A minibinder for a Chloroflexota ACT domain-containing protein

A phenylalanine at the very end of the target chain was the most distinctive residue of this site. It lay beside a set of strands bearing hydrophobic side chains and several arginines. The target was an ACT domain-containing protein from a Chloroflexota bacterium, and the sequence used may be one domain of it. All structures and outcomes here were computed, and none was measured.

Target sequence: MIPMGEVKTRAYYRVRVDDRTGVLAALGQVFAEAGVSISSLIQKDAWVDEQTAELVVTTHPAPDASLQKARDRIAQLPPVHAVSSFLRVF

Starting minibinder, 91 residues: SREAQLEAYMLYLLGEMVQGLRPPAERGDADHVRDLLRVMHESYRRAPRVLRAAVGSIRAIAGEATDPAVKRILLTHAERFRRQAEALERQ

Modelled complex:
């Protein structure tokens, strides 16, 4: 029996954030502290009047527990409005 | 067996992906839908039973979608999943 938190997967995160400097660094810090290597990060379009952006992050394989910890910590960052998607990917 | 446990876990994750697919499909967010479908294909490209389970779910969502682009994207990817599963089953 494999504890689910020890199974390695990749993950897809979609994160709604304030469109300002320092947000990418904050996200990078969370992933680094969780031991999760980022495979790609793409900023989707933002409306001028909204002052927000959506970031799409995919990761290299990491333990499921680390990916979920990163998700929870991202949701707590002050510039983050929501983690609108979090999907484990094989 | 380990194979059965991994398949059950993959099917569990598929259920979460399908639930994550519904809101962007309902609101007509074609880019979000396309992203999720690409991720699903990459995730299960070597798992024919999981791919076939995904076909049914994606087609159900397509049937409920009102945005033509979203419907077309969903149906296109469902057929791609079905063909991939069929190809794997022949190996």
């Amino acid at each position: 029996m494999i504890p689910m938190g020890e199974v390695k997967t990749r993950a897809y995160y979609r994160v709604r954030v304030d469109d300002r400097t320092g947000v990418l660094a904050a996200l990078g810090q969370v992933f680094a502290e969780a031991g999760v290597s980022i495979s790609s990060l793409i900023q989707k379009d933002a409306w001028v009047d909204e002052q927000t952006a959506e970031l799409v992050v995919t990761t290299h394989p990491a333990p499921d527990a680390s990916l979920q910890k990163a998700r929870d910590r991202i949701a707590q960052l002050p510039p983050v409005h929501a983690v609108s998607s979090f999907l484990r990917v094989f | 067996s380990r194979e059965a446990q991994l398949e059950a876990y993959m099917l569990y994750l598929l259920g979460e992906m399908v639930q994550g697919l519904r809101p962007p499909a309902e609101r007509g967010d074609a880019d979000h839908v396309r992203d999720l479908l690409r991720v699903m294909h990459e995730s299960y490209r070597r798992a024919p039973r999981v791919l076939r389970a995904a076909v049914g779910s994606i087609r159900a969502i397509a049937g409920e979608a009102t945005d033509p682009a979203v419907k077309r994207i969903l149906l296109t990817h469902a057929e791609r999943f079905r063909r991939q599963a069929e190809a794997l089953e022949r190996q």

Two binder helices formed the starting interface. On helix 1, Y9, M10, L13, E16 and M17 together covered target M4, V7, L87, R88 and F90. On helix 2, D31, H32, D35, L36, V39 and S43 ran from target R14, K44 and S85 across Y12 to the chain end. Each variant was compared with the template, meaning the best design up to that point.

1. Binder Y9→F was predicted to bind far more weakly. In helix 1 of the template, the tyrosine had rested against target M4, V7 and F90, whereas the variant could not be placed reliably on the target. Phenylalanine kept the ring and lacked only the hydroxyl, which suggested a role for that polar group, although the starting contacts showed no hydrogen bond to explain it.

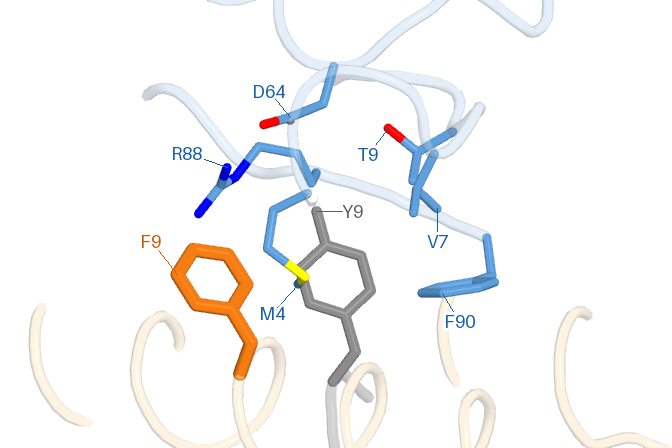
Y9→F overlaid on the template pose near target M4, V7, D64 and F90, with the old side chain gray, the new one orange and target residues blue. Throughout, dashed lines are the polar contacts of just the one model drawn; the text follows the consensus of the predictions, so the two can differ.

2. Binder Q5→S was far inferior by the score. The glutamine, early in helix 1, had only grazed target M1 and I2, and with serine no dependable pose emerged. A shorter side chain may have been unable to reach the target's N-terminus, but so light a contact did not account for so large a loss.

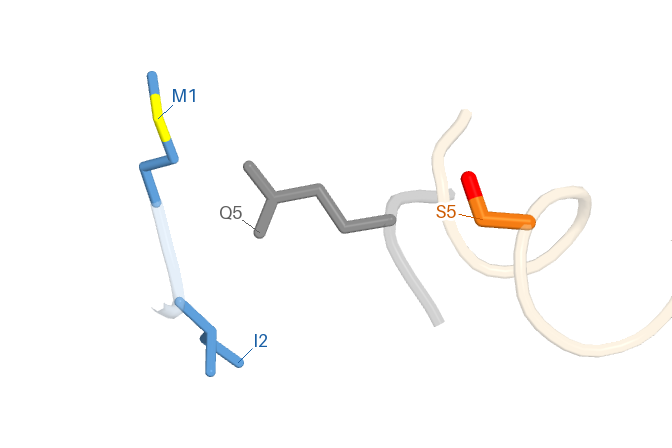
Q5→S overlaid on the template pose beside target M1 and I2.

3. Together, binder M17→V and V39→R gave much weaker predicted binding. M17 in helix 1 had lain against target L87, and V39 in helix 2 against target Y12 and V89; the variant's placement was uncertain. Valine favors helices less than methionine does, and arginine brought bulk and charge to a hydrophobic contact. Either change could have been responsible.

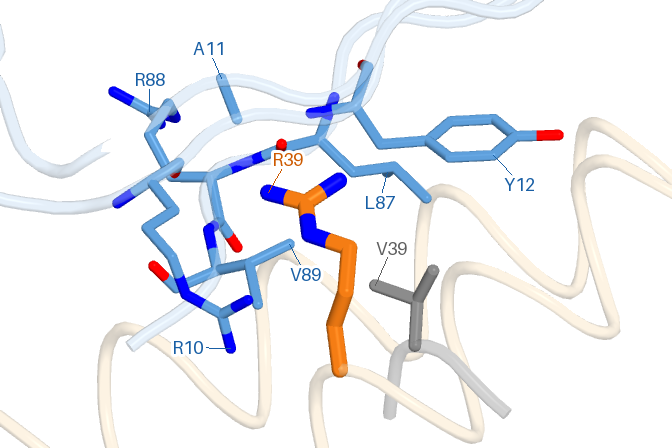
V39→R overlaid on the template pose among target R10, Y12, L87 and V89.

4. The variant with binder E16→N and D31→P was far inferior by the score. E16 in helix 1 had formed a salt bridge with target R88, and D31 in helix 2 had paired with target R14 and K44. No reliable complex replaced that arrangement. Two charges complementary to the target were gone, and proline might also have distorted helix 2, but these effects could not be separated.

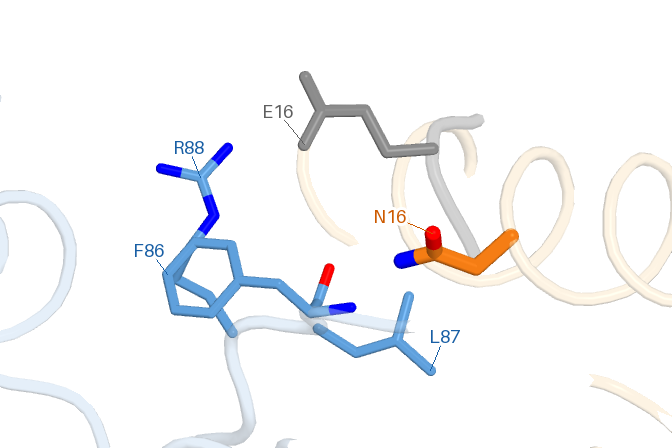
E16→N overlaid on the template pose near target F86, L87 and R88.

5. With Y44→D, the binder was predicted to bind much more weakly. This tyrosine at the end of helix 2 had made only glancing contact with target F90, and the variant had no well-defined pose. The ring may have sheltered that end of the interface or supported the binder's own fold; the contact alone explained little.

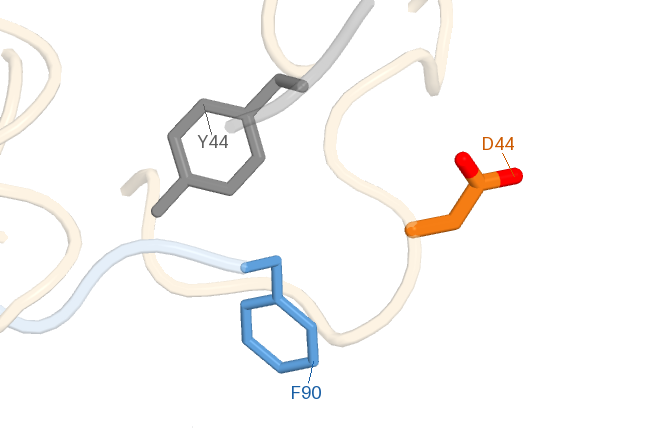
Y44→D overlaid on the template pose beside target F90.

6. Binder Y9→N was inferior by the score. The small, polar asparagine probably could not cover target M4, V7 and F90 as tyrosine had, and no trustworthy pose was found. Yet the loss was smaller than with phenylalanine, so ring packing could not be the whole explanation. Neither a plain ring nor a short polar group replaced tyrosine, which combined aromatic and polar character.

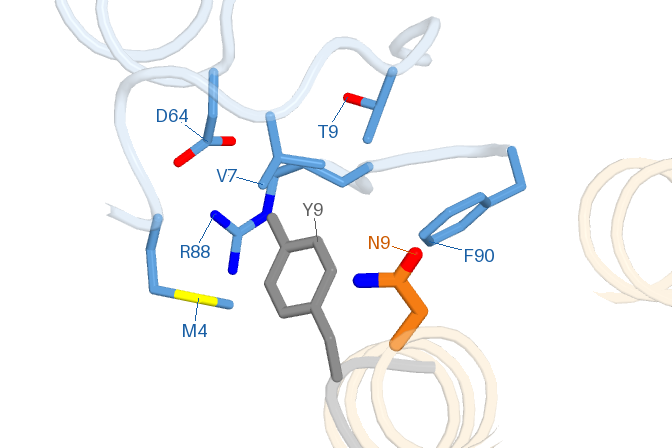
Y9→N overlaid on the template pose near target M4, V7, D64 and F90.

7. Predicted binding was far weaker for binder V39→D. Valine had fitted against target Y12 and V89, while the aspartate variant lacked a convincing placement. Burying a carboxylate there would probably have cost it its surrounding water with little in return. The earlier arginine variant was consistent with a need for a nonpolar residue, though it had carried a second change.

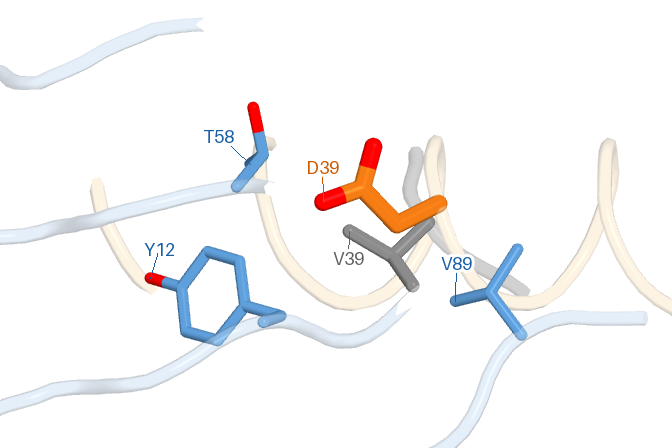
V39→D with target Y12, T58 and V89.

8. Binder E16→R combined with E42→D was much inferior by the score. E16 had paired with target R88, whereas E42 in helix 2 had merely brushed target R10 and F90. The new pose was unresolved. Repulsion between the new arginine and target R88 seemed the likelier cause, but E16 had not been changed alone, either here or in variant 4.

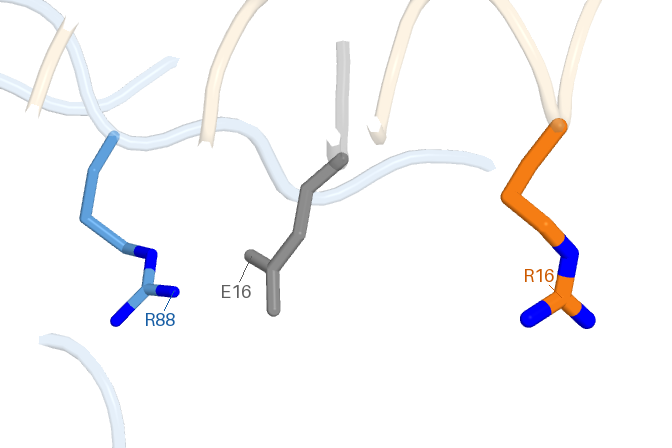
E16→R overlaid on the template pose beside target R88.

9. Binder D35→W was predicted to bind more weakly. From helix 2, the aspartate had both touched and hydrogen-bonded to target Y12 while forming salt bridges with target R14 and K44. The tryptophan variant could not be positioned with confidence. Its large neutral ring could not supply those salt bridges and may have crowded the site. The starting design remained the template.

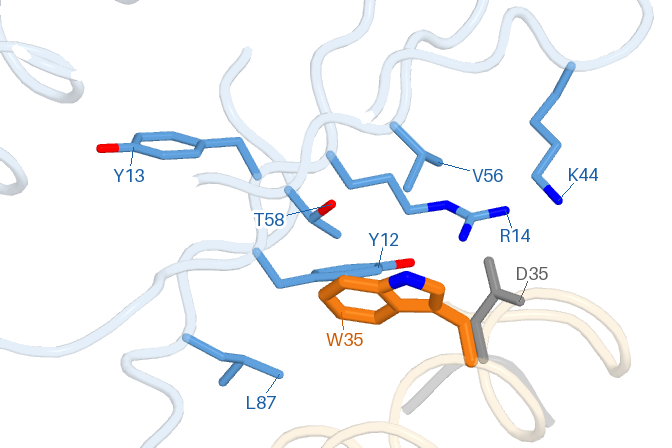
D35→W overlaid on the template pose among target Y12, R14, K44 and V56.

10. Binder P23→R was predicted to bind far more tightly. Neither residue kept up any contact with the target, so direct interactions did not explain the gain. Position 23 lay within helix 1, where proline lacks the backbone amide hydrogen used in helical bonding. Arginine may therefore have steadied the helix and the interface residues along it. This variant became the template.

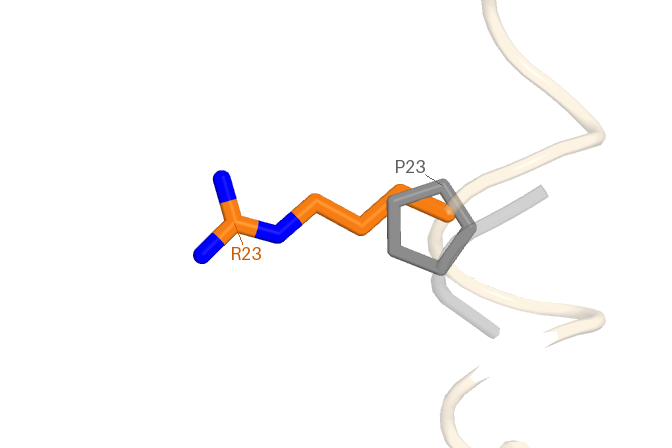
P23→R, with no target residue near enough to be drawn.

11. On the template carrying R23, binder Y44→A was far inferior by the score. Here the tyrosine had sat against target F90, and alanine made no lasting contact. Binder S43 also lost its packing with target F90, binder D31 its packing with target K44, and the binder's own Y12 a hydrogen bond to target R88. New contacts, including hydrogen bonds from binder Y9 to target D64 and binder H32 to target S85, did not compensate. Taken with the aspartate variant, this suggested that the large ring helped organize this end of the interface.

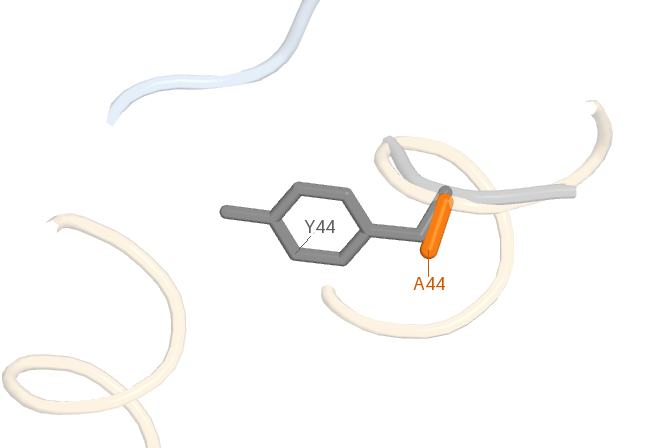
Y44→A with the old binder overlaid on the new pose and no target residue near enough to be drawn.

12. Binder M10→W gave far weaker predicted binding. Like methionine, tryptophan reached from helix 1 to target F90, but the binder shifted. Binder Y12, D31 and S43 lost the same contacts as in the preceding variant, while binder Y9 gained a hydrogen bond to target D64 and binder H32 engaged target S84 and S85. The rigid indole may have fitted beside F90 only by displacing the binder, where flexible methionine could adapt.

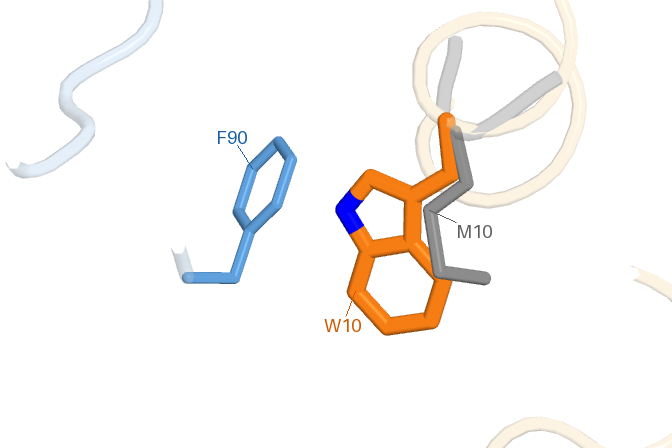
M10→W beside target F90, with the old binder overlaid on the new pose.

13. The pair of binder changes L13→F and G20→F was superior by the score. Both lay in helix 1. L13 had contacted target F90 in the template, and F13 instead met target M4 and R88. Glycine had scarcely reached target L87, whereas F20 spread across target S84, S85, F86 and L87. The pose moved, giving binder Q5 a hydrogen bond to the backbone of target I2, and binder Y9 bonds to the backbone of target I2 and M4. In exchange, binder Y12 lost its bond to target R88, and binder V39 and S43 lost packing against target V89 and F90, respectively. Covering more of the strand was a plausible benefit, but neither change was tested alone. Both were carried forward.

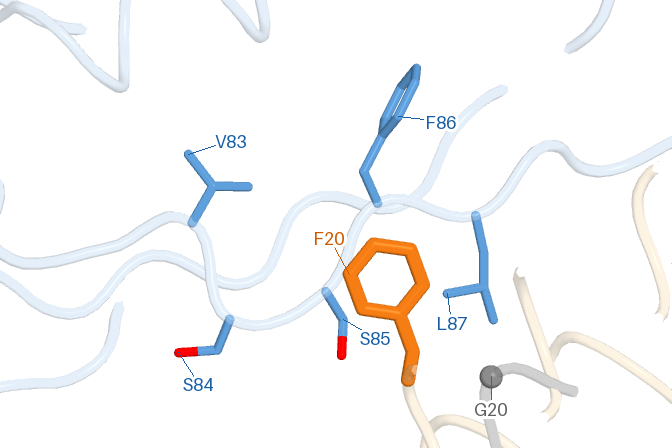
G20→F beside target V83, S84, S85, F86 and L87.

14. Binder H32→I left predicted binding about the same. The histidine in helix 2 had leaned on target R14 and S84 and hydrogen-bonded to target S85; isoleucine kept only the R14 contact. Binder D31 lost its salt bridges to target R14 and K44, but a close approach of like charges, binder D29 and target E54, also disappeared. These effects may have offset one another. The template kept H32.

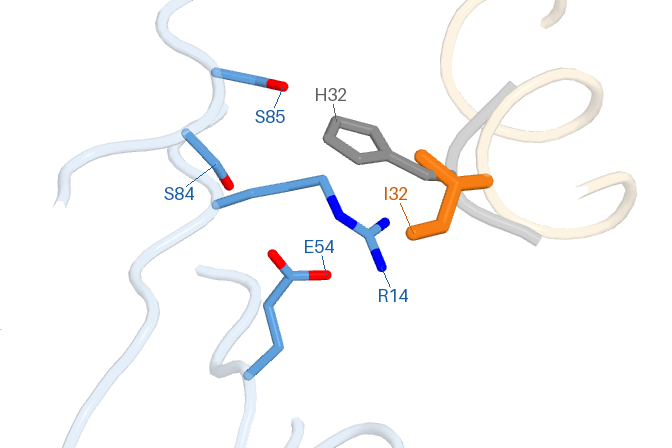
H32→I among target R14, E54, S84 and S85.

15. By the score, binder D31→S was inferior. Aspartate had bridged to target R14 and K44, while serine held no steady contact, and neighboring binder H32 slipped off target S84. This single change suggested that negative charge was useful opposite the basic pair. Unlike in the preceding variant, the bridges were lost with no apparent relief of repulsion elsewhere. D31 was retained.

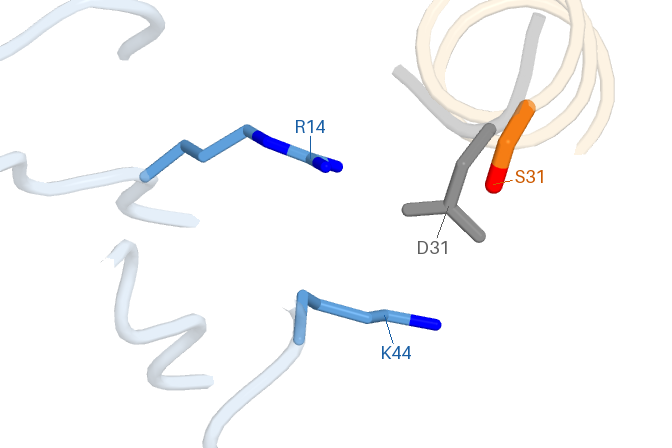
D31→S with target R14 and K44.

16. With M17→S, the binder was predicted to bind more tightly. Serine still touched target L87, as methionine had, and binder Q5 lost its packing against target I2, so the contacts did not explain the gain. A smaller residue may have sat more easily between binder F13 and F20, each about a helical turn away. The change was kept.

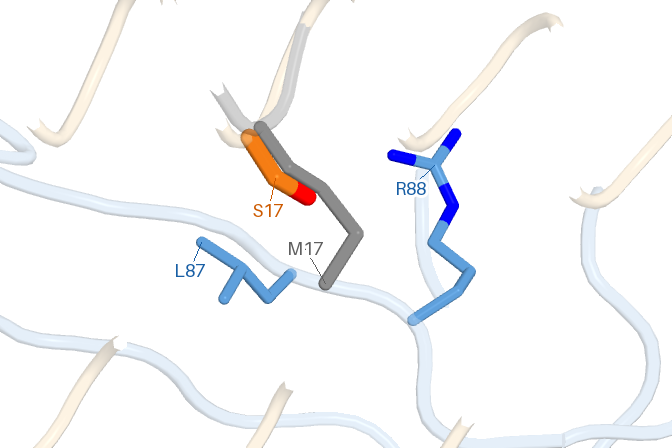
M17→S beside target L87 and R88.

Variant 16 was the best design overall, carrying L13→F, M17→S, G20→F and P23→R. It was predicted to bind far more tightly than the starting design, and its interface was modelled with confidence.

Final sequence: SREAQLEAYMLYFLGESVQFLRRPAERGDADHVRDLLRVMHESYRRAPRVLRAAVGSIRAIAGEATDPAVKRILLTHAERFRRQAEALERQ

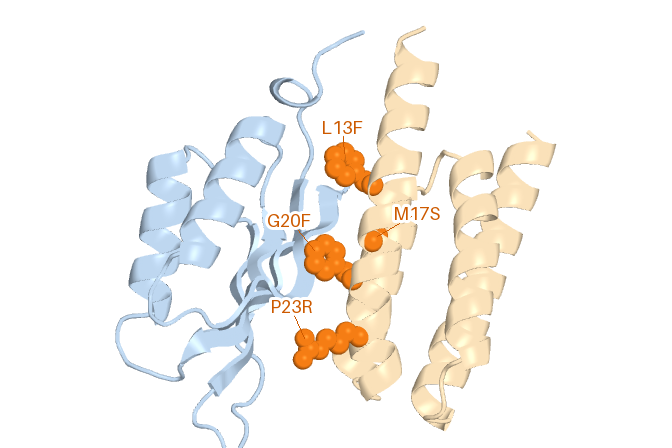
The whole final complex, with the target pale blue, the binder pale orange and side chains that differ from the start shown as orange spheres.

Along binder helix 1, the predictions favored aromatic coverage with specific polar contacts. In the final model, Y9 lay against target M4, V7 and F90, and both Y9 and Q5 hydrogen-bonded to the target's N-terminal backbone. Flexible M10 met target F90, and acidic E16 paired with target R88. The phenylalanines were favored as a pair, with F13 against target M4, R88 and F90, and F20 over target S84 through L87. Between them, a small serine was preferred to methionine at position 17, and farther along, arginine was preferred to proline at 23.

Along binder helix 2, the predictions favored aspartates at 31 and 35 opposite target R14 and K44, and a nonpolar V39 that joined L36 against target Y12 and L87. Binder E42 paired with target R10, and S43 hydrogen-bonded to the backbone of target R88 and F90. Tyrosine was preferred at 44, although it was not among the final contacts, while position 32 tolerated isoleucine.

The predictions argued against proline at binder position 23, tryptophan at 10 or 35, charge at 39, removal of the acids facing the target's basic residues, and the tested replacements of Q5, Y9 and Y44. Binder R27, D29 and R45 remained near like charges on target R16, E54 and R10, respectively, and whether changing them would help was left untested.